A glutamate in a loop just past the end of a helix is the landmark of this site. It belongs to a putative pterin-4-alpha-carbinolamine dehydratase from Vulcanisaeta, and the largely helical surface around it is rich in acidic side chains. Our binder is an antibody Fv. Every structure and binding effect described here is computed, and none is measured.

The target sequence is: MPLTREEVIKSLPQGWRLEGNYIVRELEFKEFMDCINFINELAQIAEAEEHHPDMIITWKHLTLRLTTHDEGGITQLDIEMARKINELISRWQGKIQSQK

The starting Fv is: VH: EVQLVESGGGLVQPGGSLRLSCAASGFTSSDYMVHWVRQSPGKGLEWVARIKEKTSTTRYADSVKGRFTISADTSKNTAYLQMNSLRAEDTAIYYCSRNNPNSLTLFAYWGQGTLVTVSS VL: DIQMTQSPILLSASVGDRVTITCRASQDILSEVAWYQQRTNGSPRLLIYSASSLQSGVPSRFSGSRSGTDFTLTISSLQPEDIADYYCQQYYTVLFTFGAGTKVEIK

Predicted starting complex, target first:
């Protein structure tokens, strides 16, 4: 069941922003292979949860976008995945140059 | 109000088949993950299979892959575990479990379990 | 496969005691650990998820923590109804695995 806009804003994890029906996080890695290695670890978490963000790579810049397509909006699954991704980001802090 | 009830367990010979059912009631969302988890004295708790009801996407533990099939009938709020080519090591209490809204991978709700005994 | 090594296997304690059960993961799994209680003749019951988040309806005497790959379930003051088996579980990968369990009893 989709969250209201107000519920999303109240629950939005640090570093994520609301854009239409998506919550979005942007990262810049120090090197291209750091970005690729991060994506591979994120992929395992997404597979375990059966919930996958959009992953848009431009060289060492990564844009992550979350929504629940089957529900037509943002759900608690998106919020929880964003929190998991933030935990993974903390492990990768030494490899990340920009988080906007 | 939330209830999961397993059925279909019993005694079966090695190589035989059984079909387990998990009837659900009191759930307000149809986008749920259903898991089967089994428990035996020798191996403890062991995840067996899962199905995401809305997409019918399935995953299996290596120990049952190719022999067990999980399915769901959303019109009946029931999931099934078809177990073929049963072996002695499949002897266990089989639980179904469903997630809570925070994560598809948590075993938040559990049924009472149904016993499967594979013996000559 | 990710191994979850649970200790102790058996724990005897008195009512009111602080009880600690430990699980060690064979690799870094972030905080993707849950804890379950199973009373005699009962089904497992989710207590803790995300290493330290208390499931709704679970008494506040239960808590969880993480230090690296070591995960801990604590019962701050053991009650008679806490006699049960306790299991940790990793859900970091698709192939979910459980610890072998800890039997808690009153001495």
């Amino acid at each position: 069941m989709p969250l209201t806009r107000e519920e999303v804003i109240k629950s939005l994890p640090q570093g994520w922003r609301l854009e239409g029906n998506y919550i979005v996080r942007e990262l810049e890695f120090k090197e291209f292979m750091d970005c690729i290695n991060f994506i591979n670890e994120l992929a395992q978490i997404a597979e375990a949860e059966e919930h996958h963000p959009d992953m848009i790579i431009t060289w060492k810049h990564l844009t992550l976008r979350l929504t629940t397509h089957d529900e037509g909006g943002i759900t608690q699954l998106d919020i929880e995945m964003a929190r998991k991704i933030n935990e993974l980001i903390s492990r990768w802090q030494g490899k990340i140059q920009s988080q906007k | 109000e939330v209830q999961l009830v397993e059925s279909g367990g019993g005694l079966v010979q090695p190589g035989g088949s059984l079909r387990l059912s998990c009837a659900a009631s009191g759930f307000t969302s149809s986008d749920y993950m259903v898991h089967w988890v089994r428990q035996s004295p020798g191996k403890g708790l062991e995840w067996v299979a899962r199905i995401k009801e809305k997409t019918s996407t399935t995953r299996y533990a290596d120990s049952v892959k190719g022999r067990f099939t999980i399915s769901a009938d959303t019109s009946k709020n029931t999931a099934y575990l078809q177990m073929n080519s049963l072996r002695a090591e499949d002897t266990a209490i089989y639980y179904c479990s469903r997630n809570n809204p925070n994560s598809l991978t948590l075993f938040a709700y559990w049924g009472q379990g149904t016993l499967v005994t594979v013996s000559s | 496969d990710i191994q979850m090594t649970q200790s102790p296997i058996l724990l005897s304690a008195s009512v009111g005691d602080r009880v600690t059960i430990t699980c060690r993961a064979s690799q870094d799994i972030l905080s993707e650990v849950a804890w379950y209680q199973q009373r005699t003749n009962g089904s497992p019951r989710l207590l803790i998820y995300s290493a330290s988040s208390l499931q709704s309806g679970v008494p506040s005497r239960f808590s969880g923590s993480r230090s690296g790959t070591d995960f801990t379930l604590t019962i701050s003051s053991l009650q008679p109804e806490d006699i049960a088996d306790y299991y940790c579980q990793q859900y970091y990968t698709v192939l979910f695995t459980f610890g072998a369990g800890t039997k808690v009893e009153i001495k």

Binder residues carry H: or L: for the heavy or light chain, and target residues have no prefix. Numbering runs sequentially along each chain. The landmark is Glu50, which initially meets H:Met33 and much of CDR-H2. CDR-H3 lies against Glu49, and CDR-L1 against Lys84, Glu87 and Arg91. Each mutant is made from the incumbent, the best design so far, and compared with it.

Following H:M33N/L:S31H/L:Y92M, the binder is predicted to bind far less tightly. In the incumbent, H:Met33 rests against Glu50, L:Ser31 hydrogen-bonds to Glu87, and L:Tyr92 hydrogen-bonds to Glu41 while covering Ile45. The mutant has no reliable pose, so we cannot read its new contacts or single out one substitution.

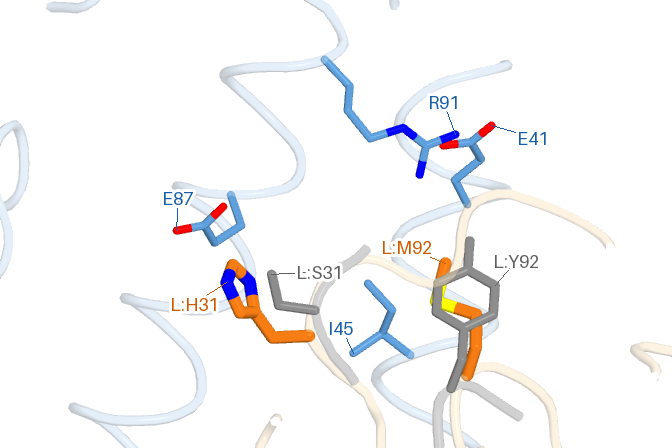
L:Y92M and L:S31H are shown near Glu41, Ile45, Glu87 and Arg91, with old side chains gray, new ones orange and target residues blue. Each close-up shows one of several predicted models, with close polar atoms joined by dashes; the text goes by what most predictions agree on, which may be fewer bonds.

Versus the incumbent, H:S103L is probably a much weaker binder. H:Ser103 in CDR-H3 donates a hydrogen bond to Glu49, which a leucine side chain cannot do. No dependable complex emerges, but we can infer that a hydrocarbon is a poor neighbor for this carboxylate.

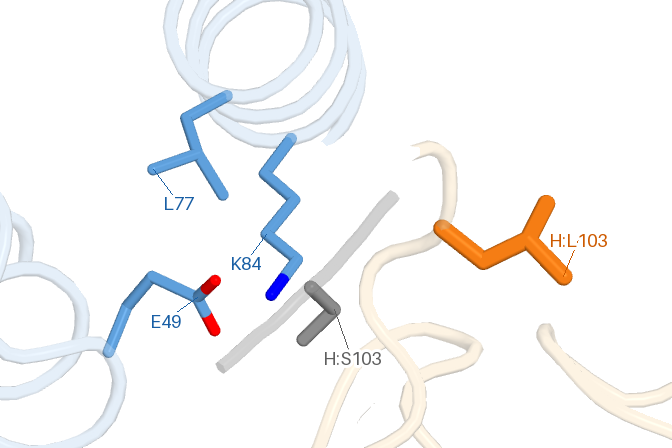
H:S103L is overlaid on the earlier pose beside Glu49, Leu77 and Lys84.

Modeling suggests that, upon H:K54L/H:L104K/L:F96Y, the binder loses much of its affinity. The substitutions remove the H:Lys54 salt bridge to Glu71, replace the leucine lying against Leu77, and add a hydroxyl near Ala48. With the pose uncertain, their effects cannot be separated.

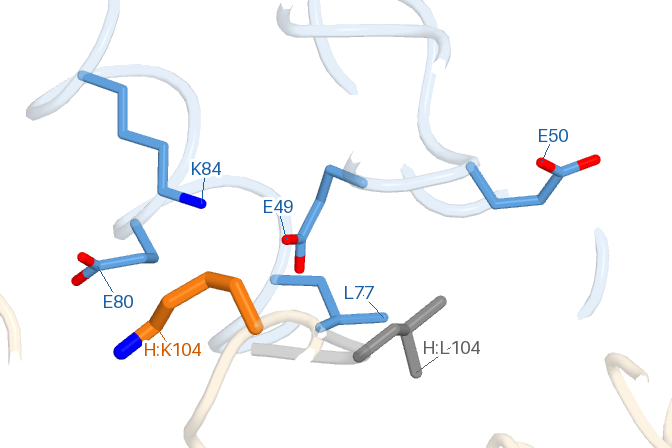
H:L104K is overlaid on the earlier pose near Glu49, Glu50 and Leu77.

With H:K54R/H:T57S/H:S103T/H:L104A, the binder is expected to hold the target far less tightly. Most of these changes are conservative, although H:Thr57 loses a methyl group beside Glu50 and alanine offers Leu77 much less surface than H:Leu104 does. The model finds no convincing placement, so keeping charges and hydroxyls is evidently no guarantee.

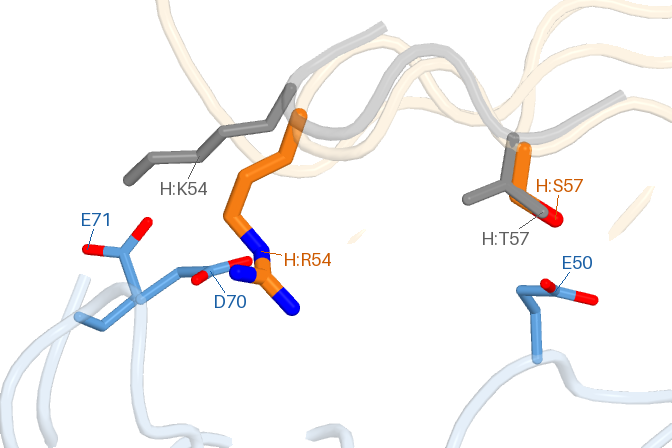
H:K54R and H:T57S are overlaid on the earlier pose near Glu50, Asp70 and Glu71.

Against the incumbent, H:T57R/H:T105Y/L:L30H/L:T93W is predicted to be far weaker. Larger side chains replace H:Thr57 beside Glu50, H:Thr105 at its hydrogen bond to Glu49, and L:Thr93 near Ala48. Histidine replaces the leucine against Glu87 and Arg91. Crowding is plausible, but there is no trustworthy structure to check.

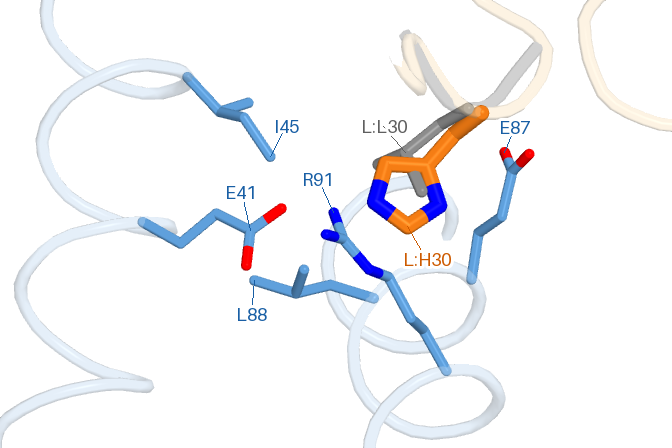
L:L30H is overlaid on the earlier pose near Glu87, Leu88 and Arg91.

Modeling indicates that H:T57S/H:R59Q/H:T105D/L:L30I brings a large loss of affinity. H:Arg59 gives up the charge behind its salt bridges to Glu47 and Glu50, and H:Asp105 would put a carboxylate beside Glu49. Both changes look unfavorable on an acidic surface, though the unresolved pose leaves that an inference.

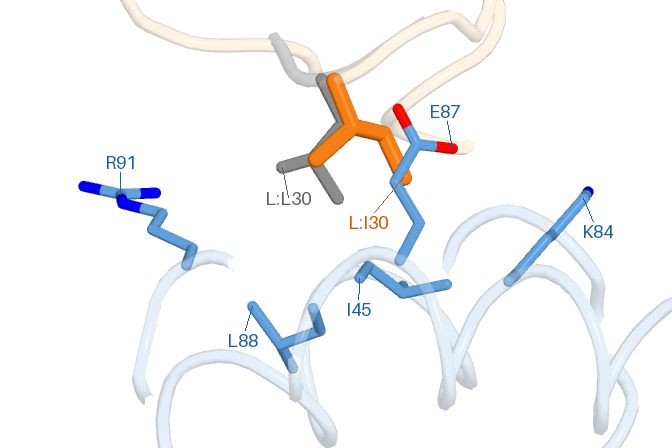
L:L30I is overlaid on the earlier pose near Glu87, Leu88 and Arg91.

Following H:P101A/L:Y92E/L:V94L, predicted binding is far weaker. H:Pro101 only grazes Gln76 and Leu77, while L:Val94 leans on Glu47. Glutamate in place of L:Tyr92 would face Glu41 with a like charge and take the ring away from Ile45. That is a reasonable suspect, but this mutant also fails to dock convincingly.

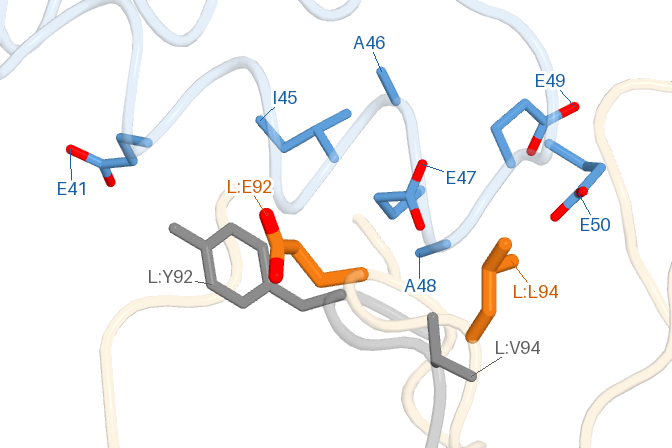
L:Y92E and L:V94L are overlaid on the earlier pose near Glu41, Ile45 and Glu47.

Versus the incumbent, H:L104R/L:E32Q/L:T93R is probably the stronger binder. H:Arg104 keeps the backbone hydrogen bond to Glu49 and the contact with Leu77, and adds hydrogen bonds to His51 and the Glu50 backbone. L:Gln32 exchanges a salt bridge with Lys84 for a hydrogen bond and removes a negative charge near Glu87. L:Arg93 settles against Gln44.

Elsewhere, H:Lys52 moves from the Glu50 backbone to Asp70, and the salt bridges from H:Lys54 to Glu71 and H:Arg59 to Glu50 lapse. Each substitution makes the binder more positive, which may suit this surface, but none is tested alone. All three are carried forward.

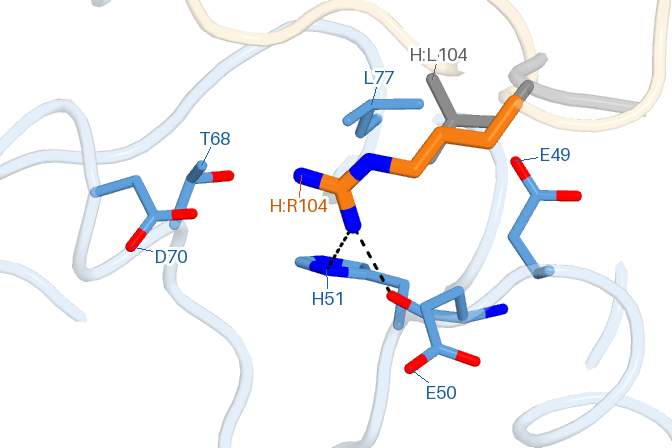
H:L104R is shown with Glu49, Glu50, His51 and Leu77.

Modeling suggests that, upon H:D31L/H:S103Q/H:R104N/L:R93H, the binder roughly retains its affinity. H:Leu31 replaces a like charge near Asp70 and Glu71 with packing against Glu71, and H:Lys54 regains its salt bridge. H:Gln103 leaves Glu49 to hydrogen-bond with Glu80 and Lys84, so a longer polar side chain can fit here. However, H:Asn104 keeps only Glu49 of the arginine's partners, and L:His93 scarcely reaches Gln44. Gains and losses seem to cancel, and the incumbent stays.

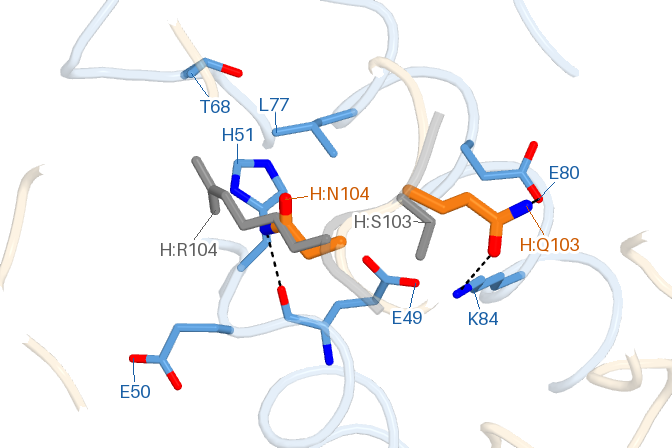
H:R104N and H:S103Q are shown with Glu49, Glu50, Glu80 and Lys84.

With H:D31F/L:S31Y/L:Y91I, the binder is expected to bind far less tightly. Phenylalanine removes the same unfavorable charge at H:31, but tyrosine replaces the small serine bonded to Glu87. L:Tyr91 makes only glancing contact with Ala48 and Lys84. Disruption at Glu87 is one possible cause, with no reliable pose to confirm it.

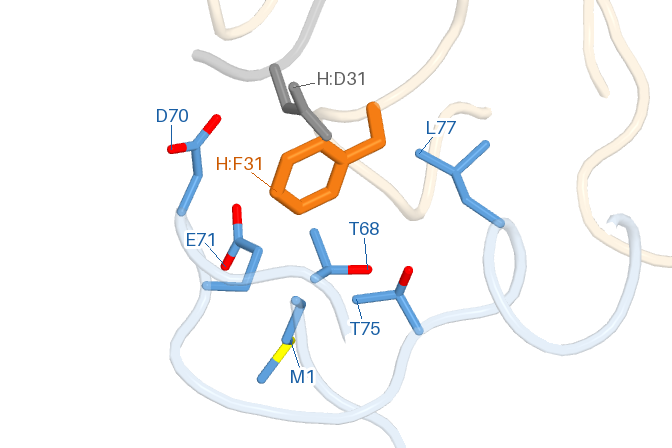
H:D31F is shown near Asp70, Glu71 and Leu77.

Compared with the incumbent, H:R50G/H:N102G/L:Y92F/L:V94T is probably the weaker binder. H:Arg50 forms a salt bridge with Glu50 and hydrogen-bonds to the backbone of Glu47 and Ala48, and glycine keeps none of this. H:Gly102 and L:Thr94 loosen the packing against Glu80 and Ala48 respectively. L:Phe92 still covers Ile45 but lacks the hydroxyl for Glu41. H:Arg59 picks up Glu50, apparently without making good these losses.

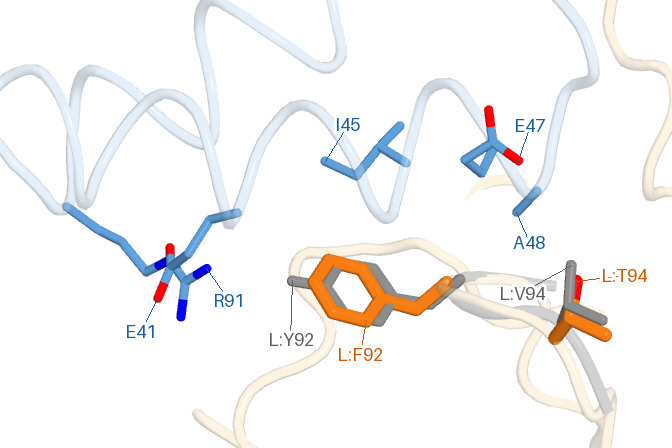
L:Y92F and L:V94T are shown with Glu41, Ile45 and Ala48.

Modeling points to a large loss of affinity upon H:T57I/H:P101I/H:S103G/L:D28S. Glycine removes the H:Ser103 hydroxyl that binds Glu49, and serine removes the L:Asp28 charge that pairs with Arg91. Isoleucines arrive beside Glu50 and near Leu77. The mutant cannot be placed with confidence, so the cost cannot be apportioned.

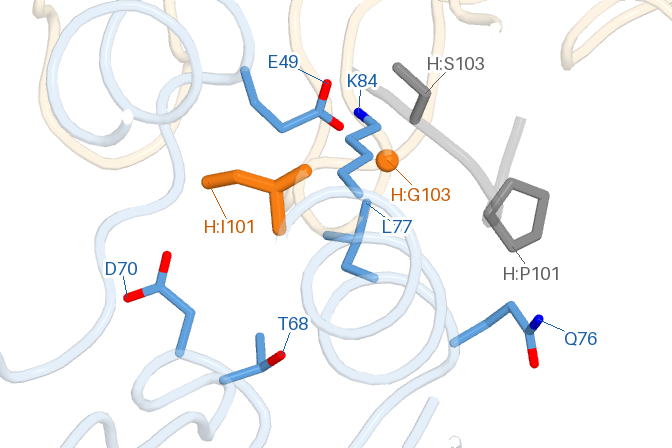
H:S103G and H:P101I are overlaid on the earlier pose near Glu49, Gln76 and Leu77.

Following H:D31I/H:N102S/L:L30E/L:Y91T, the binder is predicted to bind much more weakly. The substitutions remove the charge at H:31, shorten H:Asn102 against Glu80 and shrink L:Tyr91. They also turn L:Leu30 into an acid next to Glu87. Repulsion there could contribute, but again the binding mode is undetermined.

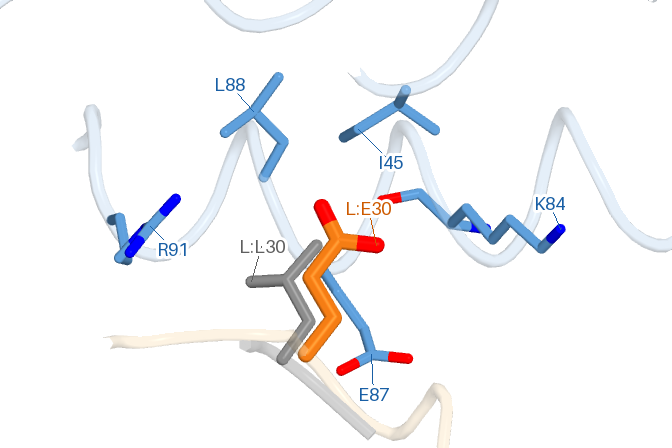
L:L30E is overlaid on the earlier pose near Lys84, Glu87 and Arg91.

Versus the incumbent, H:R50V is probably the weaker binder. Valine makes no lasting contact with the target, and H:Thr57 also slips off Glu50, although H:Arg59 again pairs with that glutamate. This substitution isolates the position and agrees with the glycine mutant. Arginine likely matters because its guanidinium reaches both the Glu50 carboxylate and the carbonyls of Glu47 and Ala48 at the helix end.

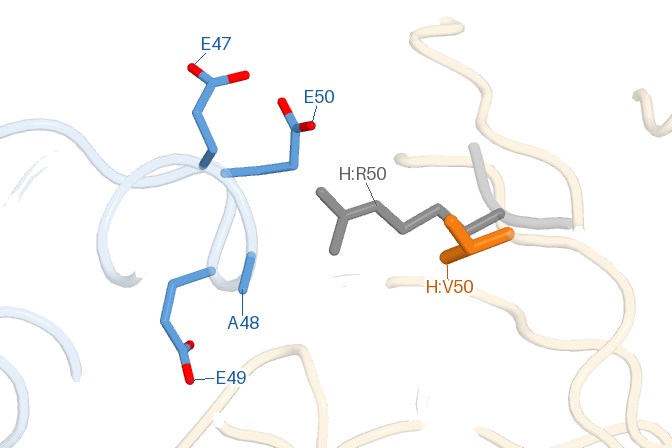
H:R50V is shown with Glu47, Ala48, Glu49 and Glu50.

Modeling suggests that, upon H:T105S, the binder gains affinity. Threonine lies against Glu49 and hydrogen-bonds to it, whereas serine bonds to the Ala48 backbone. H:Arg104 also loses its bond to His51, so the contacts alone do not explain the gain. Perhaps a hydroxyl without the neighboring methyl fits more easily. H:Ser105 joins the incumbent.

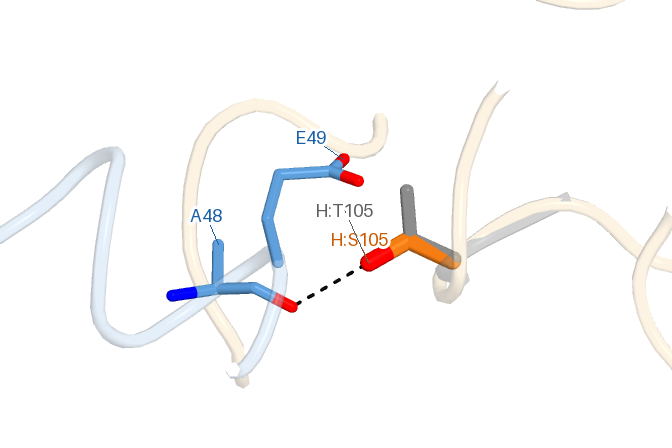
H:T105S is shown beside Ala48 and Glu49.

With H:D31G/H:P101E/L:Y91S/L:V94I, the binder is expected to bind more tightly. H:Gly31 removes the like charge near Asp70, and L:Ile94 keeps the contact with Ala48 using a slightly larger side chain. H:Glu101 and L:Ser91 remain peripheral, like the residues they replace, while H:Ser105 lets go of the Ala48 backbone. Relief of repulsion may help, but other mutants lacking H:Asp31 show no gain, and nothing isolates it. All four substitutions are kept.

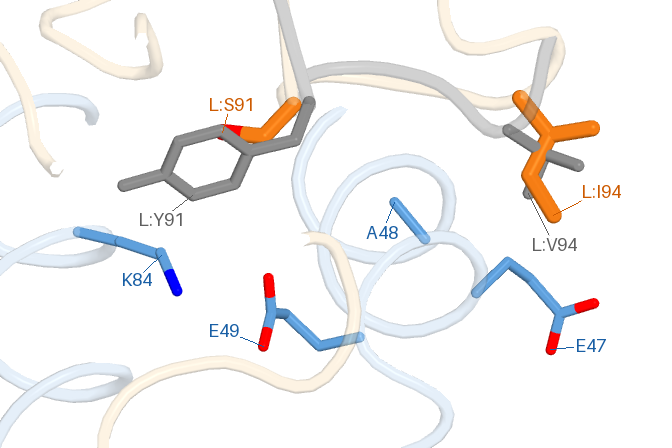
L:V94I and L:Y91S are shown near Glu47, Ala48 and Glu49.

Against the incumbent, L:Y92R is predicted to be a far weaker binder. Tyrosine here hydrogen-bonds to both Glu41 and Arg91 while covering Ile45. Arginine keeps Ile45 and forms a salt bridge with Glu41, as L:Arg93 now does too. However, the bond to Arg91 is lost, L:Arg66 ends up close to that like charge, and H:Asn102 leaves Glu80. The likely lesson is that new salt bridges need not pay off when positive charge accumulates near Arg91.

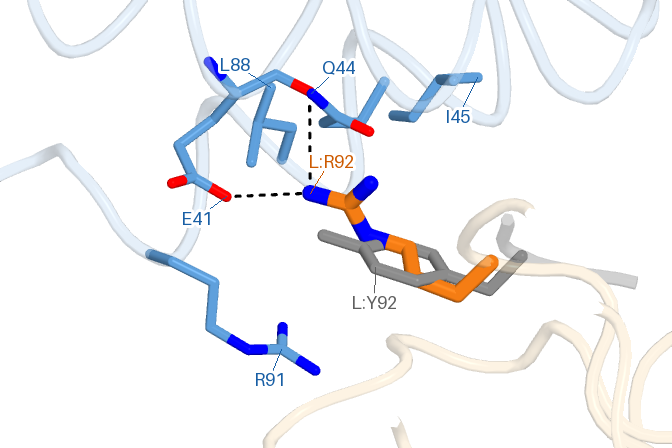
L:Y92R is shown with Glu41, Ile45 and Arg91.

The best design overall carries H:D31G/H:P101E/H:L104R/H:T105S and L:E32Q/L:Y91S/L:T93R/L:V94I. It is predicted to bind far better than the starting Fv, with a confidently modeled interface.

Its sequence is: VH: EVQLVESGGGLVQPGGSLRLSCAASGFTSSGYMVHWVRQSPGKGLEWVARIKEKTSTTRYADSVKGRFTISADTSKNTAYLQMNSLRAEDTAIYYCSRNNENSRSLFAYWGQGTLVTVSS VL: DIQMTQSPILLSASVGDRVTITCRASQDILSQVAWYQQRTNGSPRLLIYSASSLQSGVPSRFSGSRSGTDFTLTISSLQPEDIADYYCQQSYRILFTFGAGTKVEIK

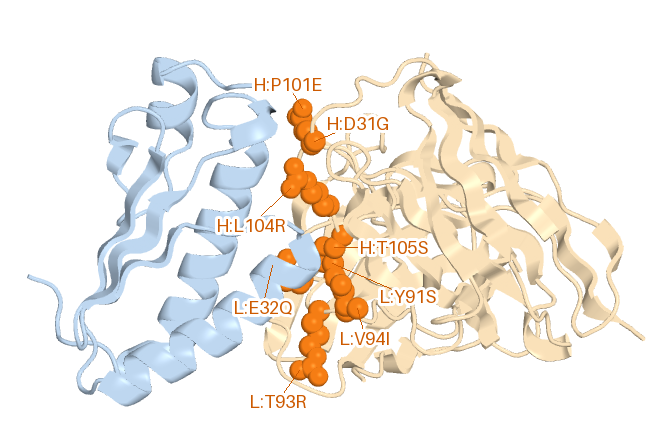
The final complex shows the target in pale blue and the binder in pale orange, with side chains that differ from the start as orange spheres.

What does this target want? The predictions favor hydrogen-bond donors and positive charge around the stretch from Glu47 to Glu50. Arginine at H:50 has the most direct support, with H:Arg59 pairing with Glu47 and H:Lys52 with Asp70 nearby. In CDR-H3, they favor a polar residue at H:103 and serine at H:105, both of which hydrogen-bond to Glu49 in the final model. H:Arg104 spans Glu49, Glu50 and Leu77, though its benefit is seen only in combination.

The light chain faces mixed charges, and there the predictions favor tyrosine at L:92, whose ring covers Ile45 while its neutral hydroxyl serves both Glu41 and Arg91. The final model also keeps L:Asp28 paired with Arg91, L:Ser31 and L:Arg66 on Glu87, and neutral L:Gln32 against Lys84. Hydrophobic side chains sit at L:30, against Glu87 and Leu88, and at L:94 and L:96, against Ala48.

The clearest things to avoid are a short nonpolar residue at H:50, leucine at H:103 and arginine at L:92. More tentatively, the predictions disfavor acids placed directly against the target's carboxylates, and bulky replacements for the small hydroxyl residues at H:105 and L:31.